The target was a DUF4440 domain-containing protein from Hypocreales: MGEPKKGTILARNKEGTLEASALLWRALTSDKPETFRKYVTKDAVLAEPDRRVYSPKTEPTLDEYIEDDYEPWTAYKIHGEPEFVEIDMMASALTYRVTAWKLKGGEMVATEGWCSSVFRQGPGGDWRCCCHHMAKI

The starting binder was an antibody Fv: VH: EVKLEESGGGLVQPGGSMKLSCAASGFTFSPIVTDWVRQSPEKGLEWVAEIISPKYDGATNYAESVKGRFTISRDDSRSVVYLQMNNLKPEDTGIYYCTGVLMFYWGQGTTLTVSS VL: DIVLTQSPASLAVSLGQRATISCRASESLLLNLSGQLNWFQQKAGQPPKFLIYAGSRLASGVPARFSGSGSGTDFSLIIHPVEEDDTAVYFCQQYSGYSSTFGGGTKLEIK

Predicted complex (target, then binder):
Amino acid sequence: MGEPKKGTILARNKEGTLEASALLWRALTSDKPETFRKYVTKDAVLAEPDRRVYSPKTEPTLDEYIEDDYEPWTAYKIHGEPEFVEIDMMASALTYRVTAWKLKGGEMVATEGWCSSVFRQGPGGDWRCCCHHMAKI
Amino acid sequence: EVKLEESGGGLVQPGGSMKLSCAASGFTFSPIVTDWVRQSPEKGLEWVAEIISPKYDGATNYAESVKGRFTISRDDSRSVVYLQMNNLKPEDTGIYYCTGVLMFYWGQGTTLTVSS
Amino acid sequence: DIVLTQSPASLAVSLGQRATISCRASESLLLNLSGQLNWFQQKAGQPPKFLIYAGSRLASGVPARFSGSGSGTDFSLIIHPVEEDDTAVYFCQQYSGYSSTFGGGTKLEIK
């Protein structure tokens, strides 16, 4: 992996956003709820391909869902370079196509979708996901 | 049931060419991601090339050791992936496996021997 | 390219004992696009089969005596207790967004 372009605040925020996206997907492929809590904000909203939405206000809450019912993706492939949007100095979004697979009964079952992931920079300068939507194609 | 079946291996002299085929069956659609992996006693398992369905971007990627000499391609209407191998060297000798879905599915392999 | 270095190249382990196989990546796997380190088992005359994916998750049908651990650059496959059927070569593997690499393999013999 080569060194990202130096210089601009935009370039550094894009790098931080891409890093946060990689860590989000580490959480989405993990069977350990603490990984999710590490890389996703407490107030986050998760919209799943089956059109269910989870947040601190839903029933079950996002935390309950991640702890009790979440089934991690087995593998994923992001297609092309994600489209980056700077919302402001401390907020950003990525939009991208993905193929994600779950191992079901010994078979890899694909879900193809569009993702939008929204990130917020915390007080320590770290970027974390606060909204993730995977819309099934 | 998903199946991947390689063909086209054999004996070839250094500097020669060979084309491998991988027939895919049992997928609802052609595999989205297909990779070739080779194996030799000296190098073990070595990833060779990857191709993405043209449904997305049709991207191809190659190991540095084969770049410029090997070309991966696919014909989704026939559910076949190809590996064209040119300017073959003795170090290309090995069993060539077709794999799908980030190597969750493997064929049985076809053997390539590059020797004078 | 990310180089994966496995050690040892071979080991012999008595039935019922612990086998530990190490895989070291030349750079951290934390932030690659696929985010995965995988383990494959290959028995003589067969293609490789998935054993462990995403660092620690067992493939379907793999017994619980197999486990994977590690993060960043250092990963381990642990087999405990070792059984006769575990005679095989074990490979670690990673995907980056543009390429994939394998470790050199570790031959496990039961003795």

Binder residues are marked HC (heavy chain) or LC (light chain) and numbered sequentially along each chain; unmarked residues belong to the target. Nothing was measured at the bench: all structures and binding outcomes were computed.

The site spanned strands and helices. The HC loops covered the strands, packing against His79, Trp101 and Met108 and forming salt bridges with Lys77 and Glu112. The LC lay along the helical stretch from Glu19 to Thr29 and reached Trp73, Thr74 and Tyr76. Each mutant was built on the template, meaning the best design so far.

## Mutant 1: LC G35E/S60Q

The predicted effect of LC G35E/S60Q on binding was strongly negative. LC Gly35 in CDR-L1 had grazed Arg26, and LC Ser60 in CDR-L2 had grazed Leu103 and Gly106. The mutant could not be placed reliably. Glutamate near arginine looks attractive, but replacing glycine adds bulk and restricts the backbone. Either swap could have been responsible, and neither was kept.

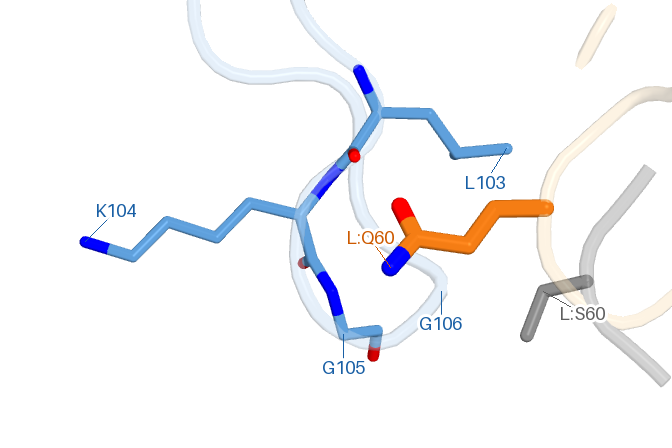
LC S60Q overlaid on the earlier pose, with the old side chain gray, the new one orange, and target Leu103 to Gly106 blue. Here and below, any dashes link polar atoms that lie close in one sampled model; the discussion ignores those that don't recur across predictions.

## Mutant 2: HC V101S/LC L29N

With HC V101S/LC L29N, the binder was predicted to bind more loosely. HC Val101 in CDR-H3 had rested against Trp101 and Met108, while the backbone of LC Leu29 had hydrogen-bonded to Arg26. Both swaps removed hydrophobic surface, perhaps weakening packing, but no dependable complex emerged to show this. The template stood.

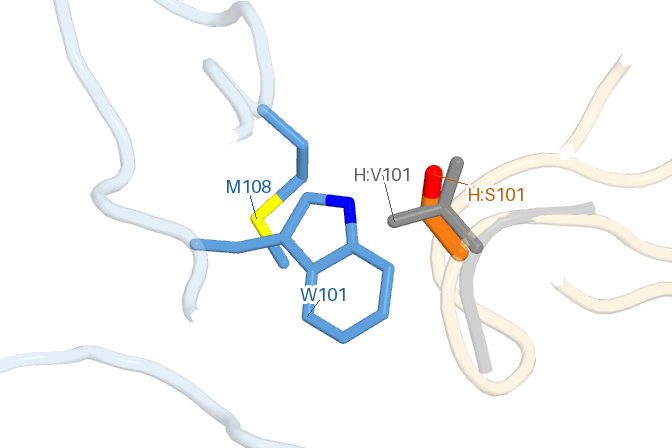
HC V101S beside target Trp101 and Met108.

## Mutant 3: LC S34Y/Q36L

Had LC S34Y/Q36L been adopted, the expected hold on the target would have been weaker. In CDR-L1, LC Ser34 had only brushed Tyr76, and LC Gln36 had no lasting partner. The mutant's placement was uncertain, and these sparse contacts did not explain the loss.

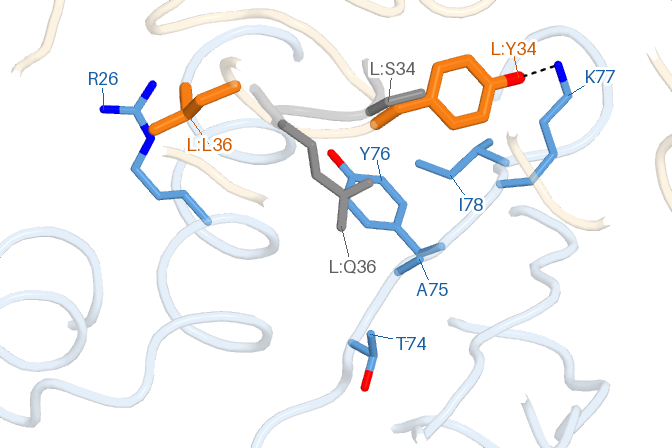
LC S34Y/Q36L near target Arg26 and Thr74 to Ile78.

## Mutant 4: HC Y105T

HC Y105T had a strongly negative computed effect and was dropped. HC Tyr105 in CDR-H3 had packed against Met108 and hydrogen-bonded to its backbone. Threonine also carries a hydroxyl but was probably too short to do both jobs, and the mutant had no well-defined binding mode.

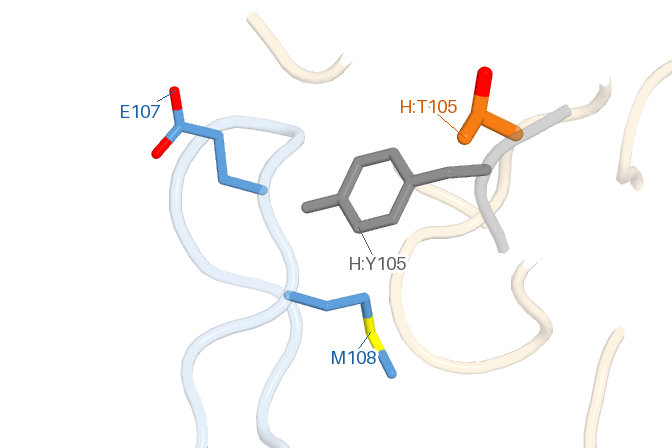
HC Y105T overlaid on the earlier pose beside target Glu107 and Met108.

## Mutant 5: HC K55D/LC S56T

Once HC K55D/LC S56T was introduced, the binder was predicted to bind much as before, so the template stayed. HC Lys55 in CDR-H2 had formed a salt bridge with Glu112, and LC Ser56 in CDR-L2 had skimmed Lys32. Neither replacement made a steady contact. The bridge may have been worth little, as is common when water competes for charges, or new packing of LC Leu30 against Glu19 may have compensated.

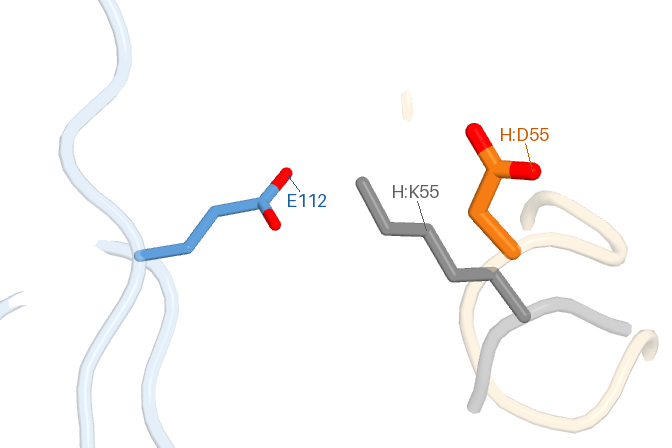
HC K55D near target Glu112.

## Mutant 6: LC R57D/S60T

With LC R57D/S60T, the target was expected to be held far more weakly, and the pair was discarded. LC Arg57 in CDR-L2 had hydrogen-bonded to the backbones of Thr29 and Trp73 and leaned on Asp31 and Pro72. Aspartate cannot donate those bonds and might have repelled Asp31. That seemed the likelier cause, although the swap at peripheral LC Ser60 was not separated from it and no reliable pose was found.

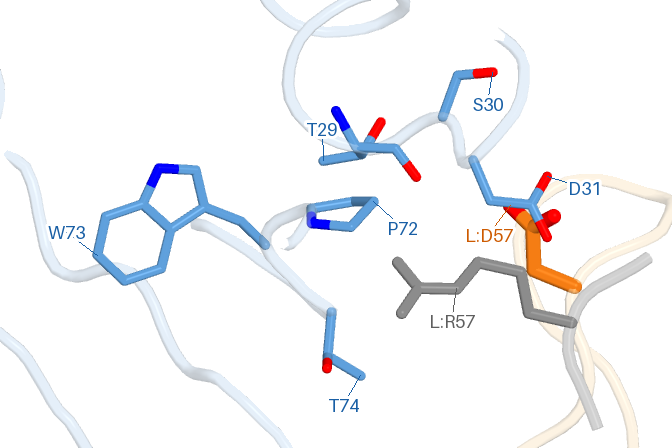
LC R57D overlaid on the earlier pose near target Thr29, Asp31, Pro72 and Trp73.

## Mutant 7: HC L102F/LC S60I

The modelled effect of HC L102F/LC S60I was strongly negative, leaving the template unchanged. HC Leu102 in CDR-H3 had sat against Trp101, where a rigid ring may not have fitted. However, the mutant's pose was unresolved, and every mutant that altered LC Ser60 had fared badly, so that swap also remained suspect.

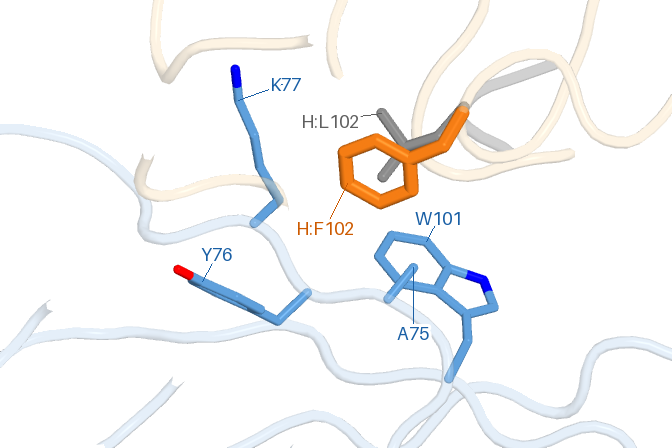
HC L102F beside target Ala75, Tyr76, Lys77 and Trp101.

## Mutant 8: HC S53G

Once HC S53G was adopted, the binder was predicted to bind more tightly, and it became the template. Neither residue at this CDR-H2 position made steady contact with the target. The gains appeared in CDR-H1, where HC Thr28 and HC Phe29 formed hydrogen bonds to Glu107. Meanwhile, LC Leu29 lost its bond to Arg26 and LC Arg57 its packing against Asp31. Glycine may have let the neighbouring loops settle differently.

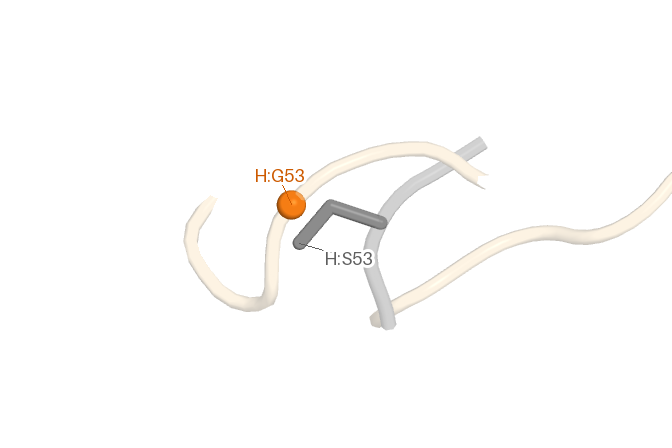
HC S53G, with no target residue near enough to draw.

## Mutant 9: LC Y95F

Had LC Y95F been kept, the predicted hold would have been about equally tight. Neither ring at this CDR-L3 position engaged the target consistently, suggesting that the hydroxyl mattered little. Elsewhere, LC Ser34 gained packing against Lys77, while HC Phe29 let go of Glu107 and Val109.

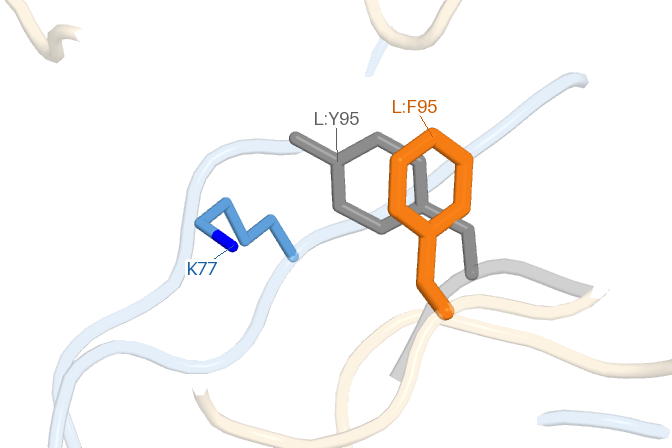
LC Y95F near target Lys77.

## Mutant 10: HC I52L/Y56F

The predicted effect of HC I52L/Y56F was positive, and both CDR-H2 swaps entered the template. HC Ile52 had touched Lys77 and His79; leucine kept only His79. HC Phe56 gave up the tyrosine's hydrogen bonds to Thr99 and Glu112, retained packing against His79, Arg97 and Glu112, and added Val98 and Ile137.

HC Lys55 also gained a bond to the Ile137 backbone, although CDR-H3 lost contacts with Thr74 and Met108. Burying a hydroxyl costs its interactions with water, so a plain ring may have suited this patch better. Neither swap was tested alone.

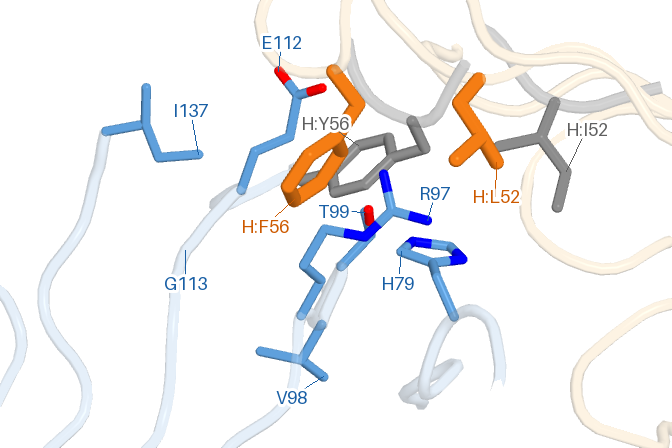
HC I52L/Y56F among target His79, Arg97, Val98, Thr99, Glu112 and Ile137.

## Mutant 11: HC Y105I/LC L30F

Carrying HC Y105I/LC L30F, the binder was expected to bind far more loosely, and the template stood. By then HC Tyr105 only brushed Met108, while LC Leu30 packed against Glu19. No trustworthy pose emerged. The result echoed HC Y105T, another short, branched replacement, though LC Phe30 might also have crowded the helix.

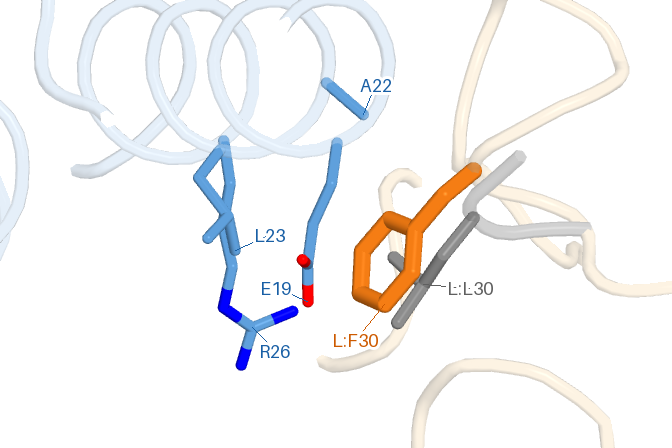
LC L30F beside target Glu19, Ala22, Leu23 and Arg26.

## Mutant 12: LC G35N

Had LC G35N been adopted, the computed hold would have been far weaker. LC Gly35 had lightly touched Ala22, and the mutant could not be positioned with confidence. This lone swap, consistent with the earlier glutamate mutant, suggested that CDR-L1 needed glycine's small size or backbone freedom here.

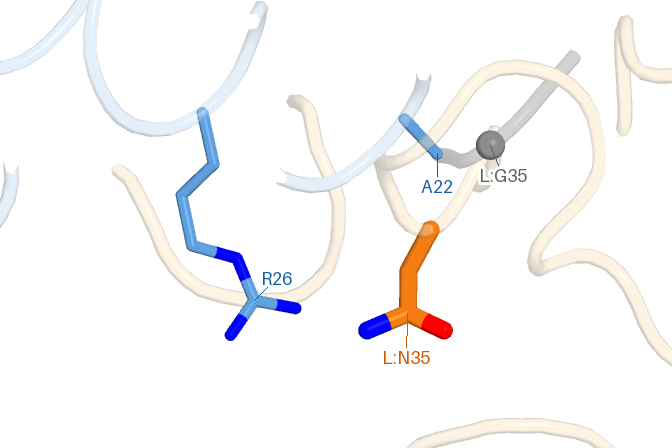
LC G35N overlaid on the earlier pose beside target Ala22 and Arg26.

## Mutant 13: HC I32A/LC L33R

HC I32A/LC L33R had a strongly negative predicted effect and was set aside. HC Ile32 in CDR-H1 had packed against Ala110 and Glu112, whereas alanine merely grazed Trp101. LC Leu33 in CDR-L1 had nestled against Leu18 and Pro82; arginine instead packed and hydrogen-bonded at Ile78 and Gly80. The CDR-H1 backbone bonds to Glu107 also disappeared. The new polar contacts apparently did not repay these losses.

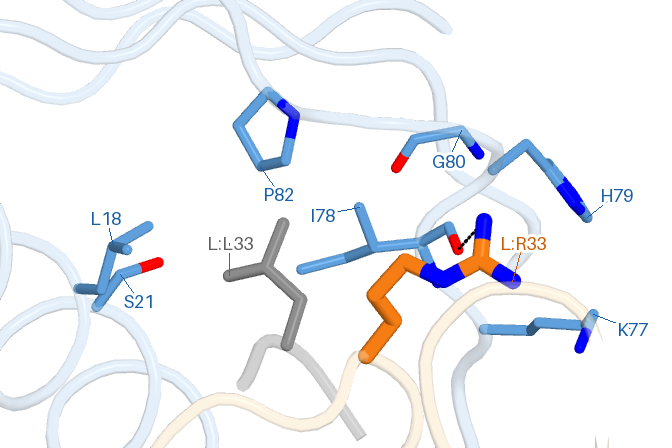
LC L33R among target Leu18, Ile78, Gly80 and Pro82.

## Mutant 14: HC I32A/V101N

Once HC I32A/V101N was adopted, the binder was predicted to bind more tightly, and it became the template. HC Asn101 preserved valine's packing against Trp101 and Met108 and added a hydrogen bond to Trp101. HC Ala32 only skimmed isoleucine's former partners, along with Thr99 and Trp101. HC Phe104 and HC Tyr105 regained their grip on Met108, while the LC lost hydrogen bonds to Tyr76.

Asparagine may have offered a reach that the earlier serine lacked, though neither was tested alone. Because HC I32A was tolerated here, LC L33R became the likelier cause of the preceding loss.

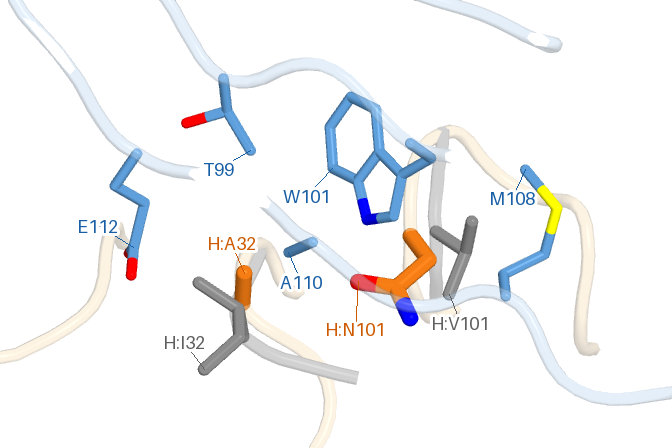
HC I32A/V101N beside target Thr99, Trp101, Met108, Ala110 and Glu112.

## The resulting design

The best design carried HC I32A/I52L/S53G/Y56F/V101N with an unchanged LC, and its predicted binding was far better than at the start: VH: EVKLEESGGGLVQPGGSMKLSCAASGFTFSPAVTDWVRQSPEKGLEWVAEILGPKFDGATNYAESVKGRFTISRDDSRSVVYLQMNNLKPEDTGIYYCTGNLMFYWGQGTTLTVSS VL: DIVLTQSPASLAVSLGQRATISCRASESLLLNLSGQLNWFQQKAGQPPKFLIYAGSRLASGVPARFSGSGSGTDFSLIIHPVEEDDTAVYFCQQYSGYSSTFGGGTKLEIK

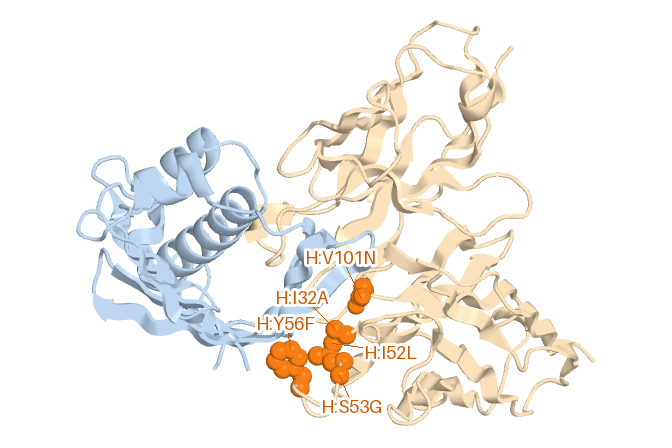
The final complex, with the target pale blue, the binder pale orange and the changed side chains as orange spheres.

On the strands, the predictions favored close packing supported by hydrogen bonds. Trp101 and Met108 were best met by an amide at HC 101, leucine at HC 102 and aromatics at HC 104 and HC 105, with a small residue at HC 32. The patch around His79 suited hydrophobic HC Leu52 and HC Phe56. HC Glu50 paired with Lys77, and glycine at HC 53 appeared to help CDR-H1 reach Glu107.

On the LC, they favored leucine at LC 33 against Leu18 and Pro82, glycine at LC 35, and a long hydrogen-bond donor, LC Arg57, for the target's backbone. They argued most directly against enlarging LC Gly35 or shortening HC Tyr105. Charge at LC 33, an acid at LC 57, a ring at HC 102 or LC 30, and swaps at LC 60 also looked unfavorable, though only on the evidence of paired swaps.